Student: The target is the bacterial outer membrane lipoprotein Blc: MEPPLQVVSRVDINKYLGRWYEIARYPNWFQENCYAVTADYKLAEDGYSIEVINRCKDRQLNGEVREAEGIAHIVDSNTNAKLKVSFFWPFFGSYWIINIGENYEYAVVSEPKRQYLWILSREPYMEESKYNKLIKSLANRNFDVSLIRATPQK

The starting binder is: MELVKVLQRVDFNGKIYEGEIEPPEEFVEKKPDVPSFEEFLKSKFKDYKVKAKLSRENGKPVLSVKIEK

The predicted pose of the binder on its target:
């Protein structure tokens, strides 16, 4: 039995908003053939919900844009690191922030079963030594790092 | 109140993804509107062939999706 996945102790959601570039991920069906992946997070007019726009280029870096719009909610106000995200009601997925840079320059996102994984950066790249450190940390947290695939950004 | 788990099975160009969809935190008795979900997926996977259906296996609901180019 794997130990429960831990999230970061606290996230300032206002600092988390904005654009993230996906550096790497586990394979998943809704991102098949996705290149140059970005996620944009914006606080909704209700002041609580988070609007999500995921974009990628289909099949190649200069491919047609694929876009998905969703809504996220914080479900643990003690940390702000556990969210639920939906792109088509009533389907929700868990979104757990399990690592974040001191200056919010990178984030690592997963969910309770470790079946999804995203490594995100504010830039469309990540310095190699930082990336390798994150990979080592993930291996020590019971993630199968052999499943991680780099996401082409350019 | 009865919690309903749905097995999700997606065939993307022959690659099979499986997982379970857990109930929402707020209980909702309505099942998914599969034709509307299929149209939603078609709008997101333009120029792909998309089919979705809900069936049962051993009494458990299964949401099956096929996406191919």
């Amino acid at each position: 039995m794997e130990p429960p996945l831990q999230v970061v102790s606290r996230v300032d959601i206002n600092k988390y908003l904005g654009r993230w570039y996906e550096i790497a991920r586990y394979p998943n069906w809704f991102q098949e053939n996705c290149y140059a992946v970005t996620a944009d997070y914006k606080l909704a007019e209700d002041g609580y919900s988070i609007e999500v726009i995921n974009r990628c280029k289909d099949r190649q870096l200069n491919g047609e844009v694929r876009e998905a719009e969703g809504i996220a909610h914080i479900v643990d106000s003690n940390t702000n690191a556990k969210l639920k995200v939906s792109f088509f009601w009533p389907f929700f997925g868990s979104y757990w922030i399990i690592n974040i840079g001191e200056n919010y320059e990178y984030a690592v996102v997963s969910e309770p079963k470790r079946q999804y994984l995203w490594i995100l950066s504010r830039e469309p790249y990540m310095e190699e030594s930082k990336y390798n450190k994150l990979i080592k940390s993930l291996a020590n947290r019971n993630f199968d790092v052999s499943l991680i695939r780099a996401t082409p950004q350019k | 109140m009865e919690l309903v788990k749905v097995l999700q099975r997606v065939d993307f160009n022959g690659k099979i993804y499986e997982g379970e969809i857990e109930p929402p935190e707020e209980f909702v008795e309505k099942k998914p509107d599969v034709p509307s979900f299929e149209e939603f997926l078609k709008s997101k996977f333009k120029d792909y062939k998309v089919k979705a259906k809900l069936s049962r296996e051993n009494g458990k609901p299964v949401l099956s999706v096929k996406i191919e180019k």

Nothing here is measured; all structures and effects on binding are a model's predictions.

The first trial makes the binder edits K44->L, D47->G and K53->F. What happens?

Tutor: K44 lies against target A68, D47 sits near the like-charged target E64, and K53 has no lasting contact. The modelled interface improves greatly, making this the running best. L44 forms a backbone hydrogen bond to target R66, while G47 and F53 stay out of contact. Relief of charge repulsion may help, but no edit can be credited alone.

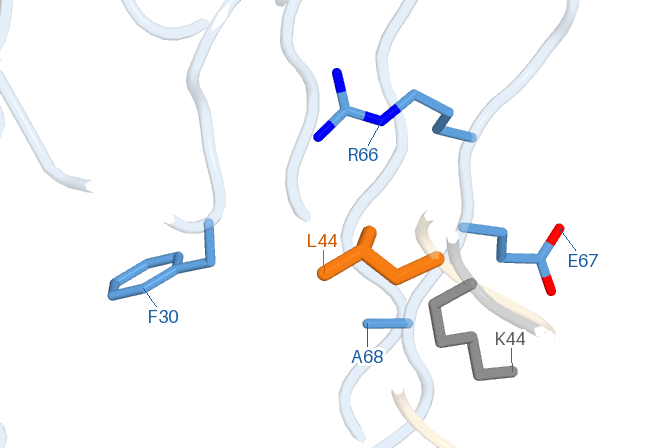
K44->L near target R66, E67 and A68, with the old side chain gray, the new one orange and target residues blue. Only one of the repeated predictions is pictured each time, with dashes for its possible hydrogen bonds; a bond that most other predictions lack is treated as absent in the text.

Student: What about F37->D with Y48->F?

Tutor: F37, in helix 2, touches target F88, and Y48 hydrogen-bonds to target N33 and D58. The variant ranks far lower, with no reliable placement. Charge probably suits that aromatic surface poorly, and phenylalanine lacks tyrosine's hydrogen-bonding hydroxyl.

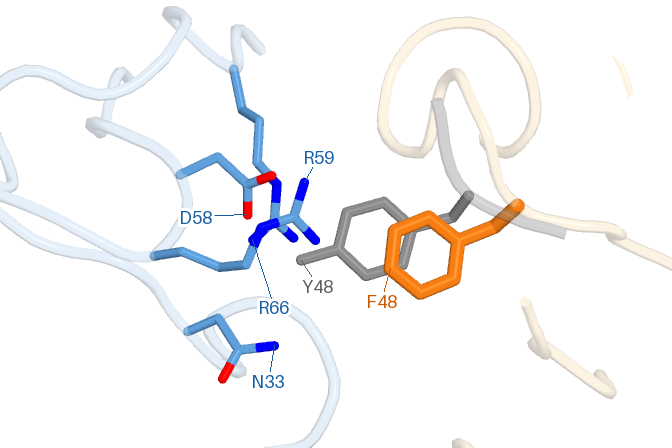
Y48->F beside target N33, D58 and R59.

Student: And V10->A, S43->P and K69->R?

Tutor: V10 rests on target W29, S43 grazes target E67, and K69 forms a salt bridge with target D58. Predicted binding is much weaker, and the docking is uncertain. Alanine may leave a gap, while proline may disrupt helix 2.

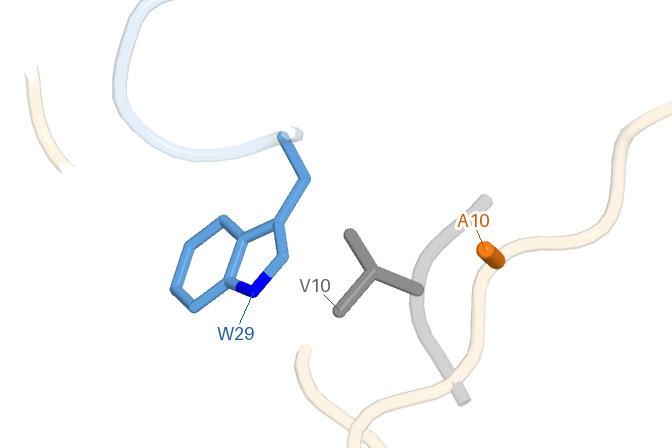
V10->A near target W29, overlaid on the earlier pose.

Student: How do Q8->Y, V10->L and P24->V fare?

Tutor: Q8 and V10 both meet target W29, Q8 with a hydrogen bond, and P24 touches target P90 and F92. This trial ranks lower. Y8 and L10 still reach that tryptophan, Y8 hydrogen-bonds to target Y116, and V24 adds a backbone bond to target P90. However, binder I67 loses target W29, so the larger residues may crowd it.

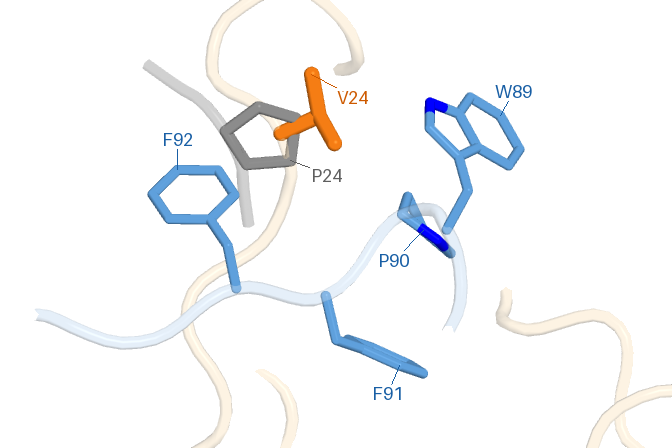
P24->V beside target W89, P90 and F92.

Student: What do F40->A and F45->L do?

Tutor: F40 covers target F87 and F88, and F45 meets target W29, F30 and R66. The modelled interface deteriorates. The binder shifts, with A40 keeping only target F88 and L45 only target R66. The smaller side chains apparently cannot span what the rings do.

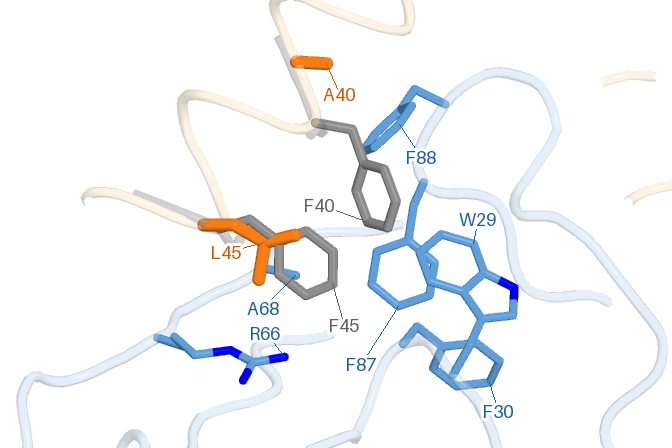
F40->A and F45->L among target W29, F30, R66, F87 and F88.

Student: Suppose the edits are F37->Y and L41->Y?

Tutor: F37 leans on target F88, and L41 on target W29. The pair ranks far lower. Y37 has no stable contact, and although Y41 keeps target W29, binder Q8 loses its hydrogen bond to it. Extra bulk at 41 may disturb that cluster, though the edits are not separated.

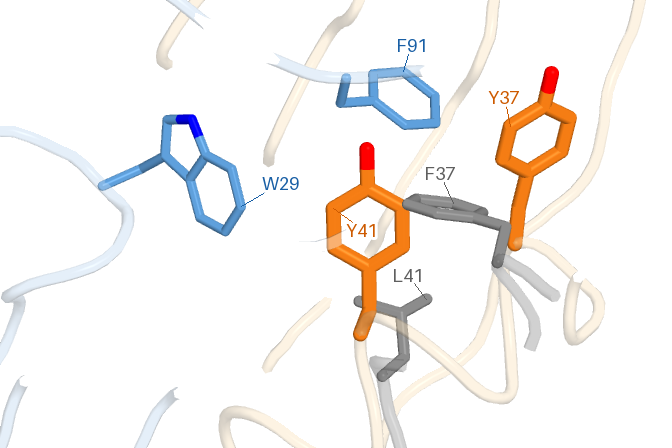
F37->Y and L41->Y near target W29 and F91, with the old binder overlaid on the new pose.

Student: What follows from Y17->V and F45->W?

Tutor: Y17, on strand 2, lies against target N28, W29 and E32, hydrogen-bonding to the last. F45 contacts target W29, F30 and R66. The variant is predicted to bind far more weakly and finds no convincing position. Valine lacks tyrosine's reach and hydroxyl, and tryptophan may be too large at 45.

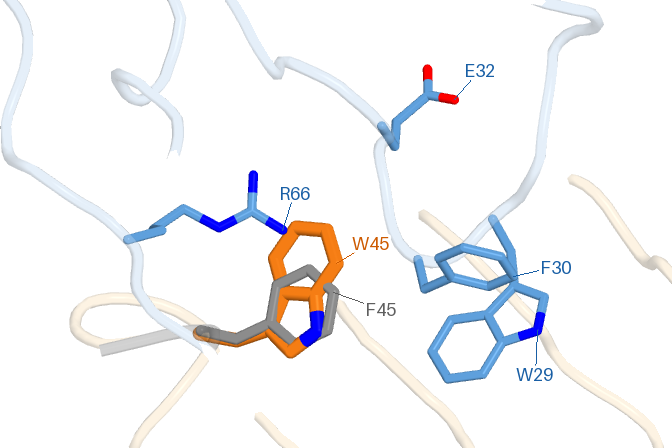
F45->W among target W29, F30 and R66.

Student: And Y17->L with L44->E?

Tutor: Y17 holds target N28, W29 and E32, while the L44 backbone bonds to target R66. The modelled interface deteriorates sharply, leaving no dependable structure. Leucine cannot replace the tyrosine's hydrogen bond, and glutamate may be repelled by nearby target E67.

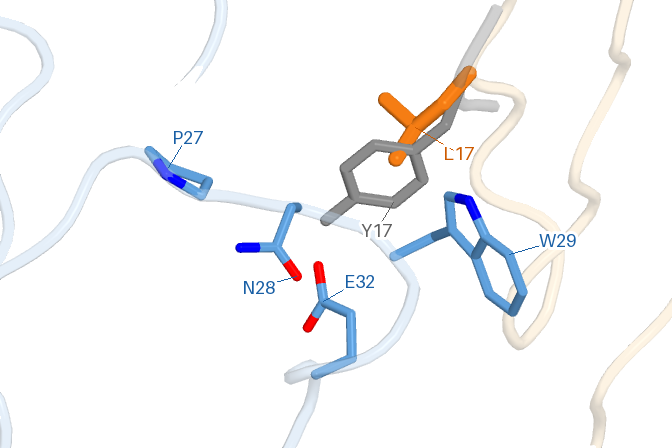
Y17->L near target N28, W29 and E32, overlaid on the earlier pose.

Student: How about F37->V and K69->N?

Tutor: F37 touches target F88, and K69 pairs with target D58 beside the like-charged target R59. The ranking is essentially unchanged, so the running best stays. The binder shifts, V37 meets target F91, and N69 only brushes target N33 and R59. Losing an attraction and a repulsion together may even out.

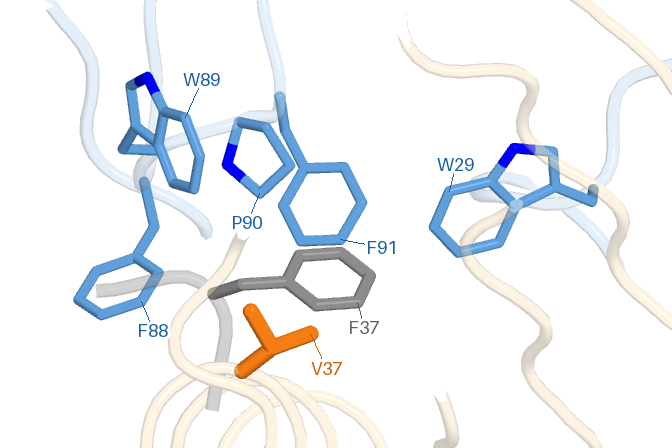
F37->V near target F88 and F91.

Student: What comes of Y17->L, I21->F and V28->W?

Tutor: Y17 meets target N28, W29 and E32, I21 meets target F91, and V28 meets target W89 and F92. This ranks far lower, with no trustworthy arrangement. Losing the tyrosine could explain it, though two added rings might also crowd the target's aromatic loop.

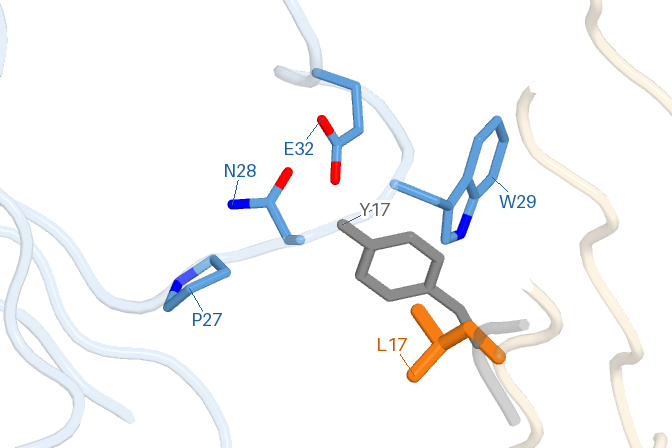
Y17->L beside target N28, W29 and E32, superimposed on the earlier pose.

Student: And Y17->L with K69->A?

Tutor: Y17 hydrogen-bonds to target E32, and K69 bridges to target D58. Expected binding is much weaker, and the placement is unresolved. Since asparagine is tolerated at 69 in another pairing, suspicion falls mainly on losing Y17.

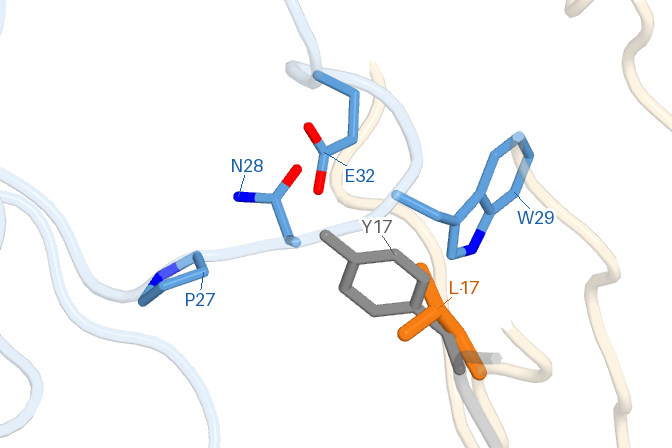
Y17->L with target P27, N28, W29 and E32, shown in the earlier pose.

Student: What happens with D33->M and P35->M?

Tutor: In helix 2, D33 skims target I71, and P35 shares a backbone hydrogen bond with target W89. The design is predicted to bind more tightly and becomes the running best. M33 now lies against target W89, while M35 has no lasting contact. In the shifted pose, binder F27 gains target P90 and F91, and L44 gains target A68. Methionine plausibly suits this greasy loop better than aspartate, though either edit could be responsible.

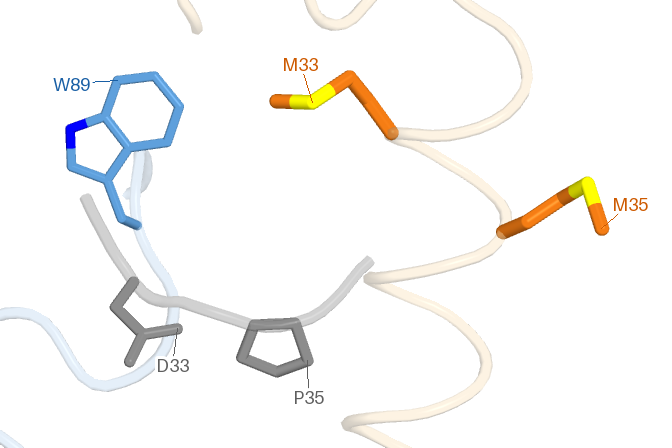
D33->M and P35->M near target W89, with the old binder overlaid on the new pose.

Student: How do Q8->D, K15->E and I21->V compare with that?

Tutor: Q8 hydrogen-bonds to target W29, K15 forms a salt bridge with target E32, and I21 touches target F91. The trial ranks far lower, and the model cannot place the binder confidently. Reversing the charge at 15 probably turns attraction into repulsion, and the other edits may add to the cost.

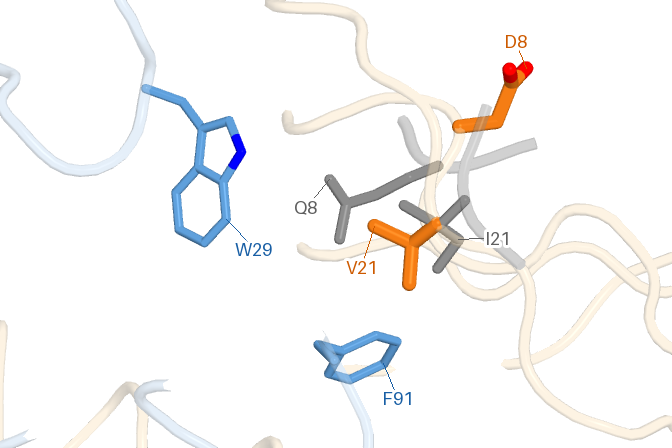
I21->V and Q8->D near target F91 and W29, overlaid on the earlier pose.

Student: What about F12->T, Y17->Q and L63->V?

Tutor: F12 and Y17 both press against target E32, while L63 hardly reaches target F91. Predicted binding weakens greatly, with no clear docking. Removing two rings likely strips the packing around target E32.

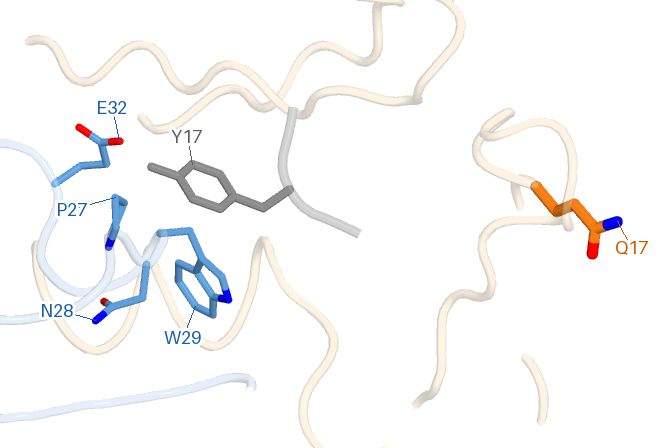
Y17->Q near target N28, W29 and E32, overlaid on the earlier pose.

Student: And M33->L with L44->E?

Tutor: M33 rests on target W89, and L44 on target A68. Here the modelled interface deteriorates greatly. L33 meets target P90 and F91 instead, and E44 makes no stable contact. Both trials containing E44 fare badly, suggesting that an acid is unwelcome there, although neither isolates it.

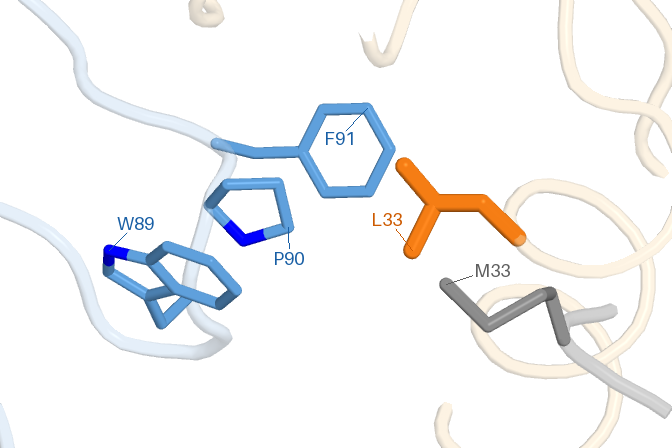
M33->L beside target W89, P90 and F91.

Student: What do P32->G and F37->Y give?

Tutor: P32 has no lasting contact, and F37 touches target F88 and F91. This ranks higher and becomes the running best. G32 stays out of contact and Y37 keeps both partners, so the contacts do not explain the gain. Glycine may let the loop relax. Tyrosine can evidently fit at 37, which casts suspicion on L41->Y earlier, albeit in a different background.

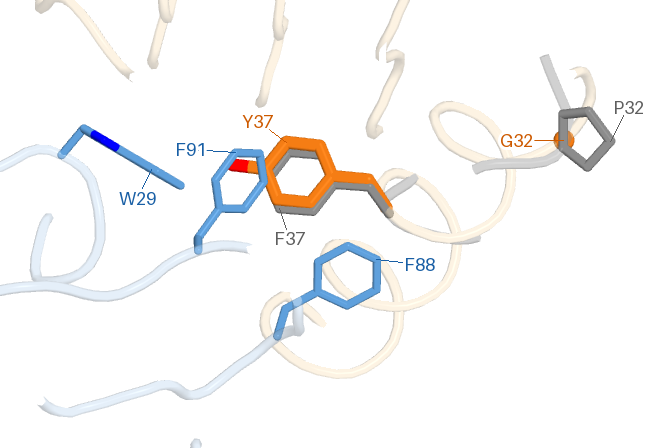
F37->Y and P32->G near target F88 and F91.

Student: And Q8->D with Y37->F?

Tutor: Q8 now only grazes target W29, and Y37 lies against target F88 and F91. The variant is predicted to bind far more weakly and has no reliable pose. Phenylalanine serves at 37 in earlier designs, so aspartate at 8 is the likelier cause, perhaps by bringing charge beside the tryptophan.

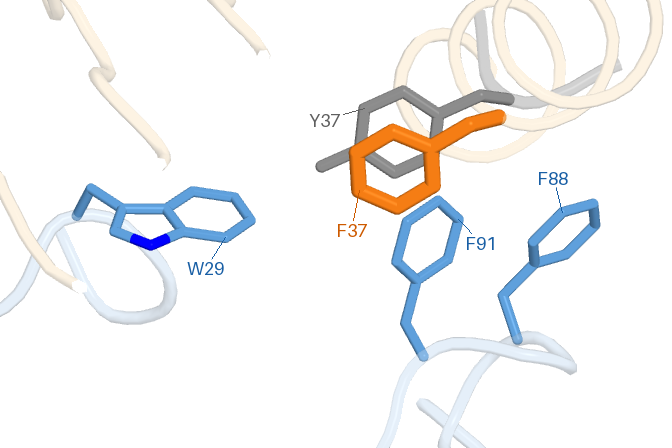
Y37->F near target W29, F88 and F91.

Student: Which design ranks highest overall?

Tutor: The one carrying K44->L, D47->G, K53->F, D33->M, P35->M, P32->G and F37->Y. It ranks far higher than the start, and its interface is confidently predicted. Its sequence is: MELVKVLQRVDFNGKIYEGEIEPPEEFVEKKGMVMSYEEFLKSLFKGYKVKAFLSRENGKPVLSVKIEK

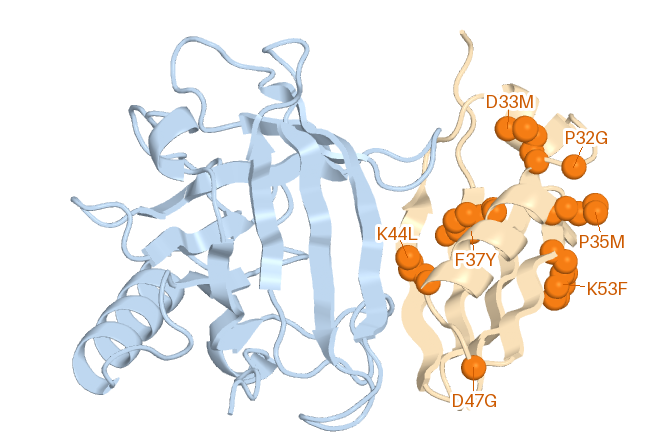
The final complex, with the target pale blue, the binder pale orange and side chains that differ from the start as orange spheres.

Student: So what does this target want from a binder?

Tutor: The predictions favor hydrophobic cover for two aromatic loops. Around target W29, that means aliphatic binder residues V10, L41 and I67 with the rings of Y17 and F45. Along target F87 to F91, it means rings at binder 27 and 40, nonpolar I21, P23, P24 and M33, and an uncharged packing residue at 37, tyrosine in the best design.

Polar pairings complete the interface: binder K15 and Y17 with target E32, Y48 with target N33 and D58, and the seemingly more dispensable K69 with target D58. Since the edits come in groups, single-position lessons remain inferences. Still, the predictions argue against replacing Y17, shrinking F40 and F45 together, adding bulk around target W29, or placing acids at binder positions 8, 15, 37 and 44.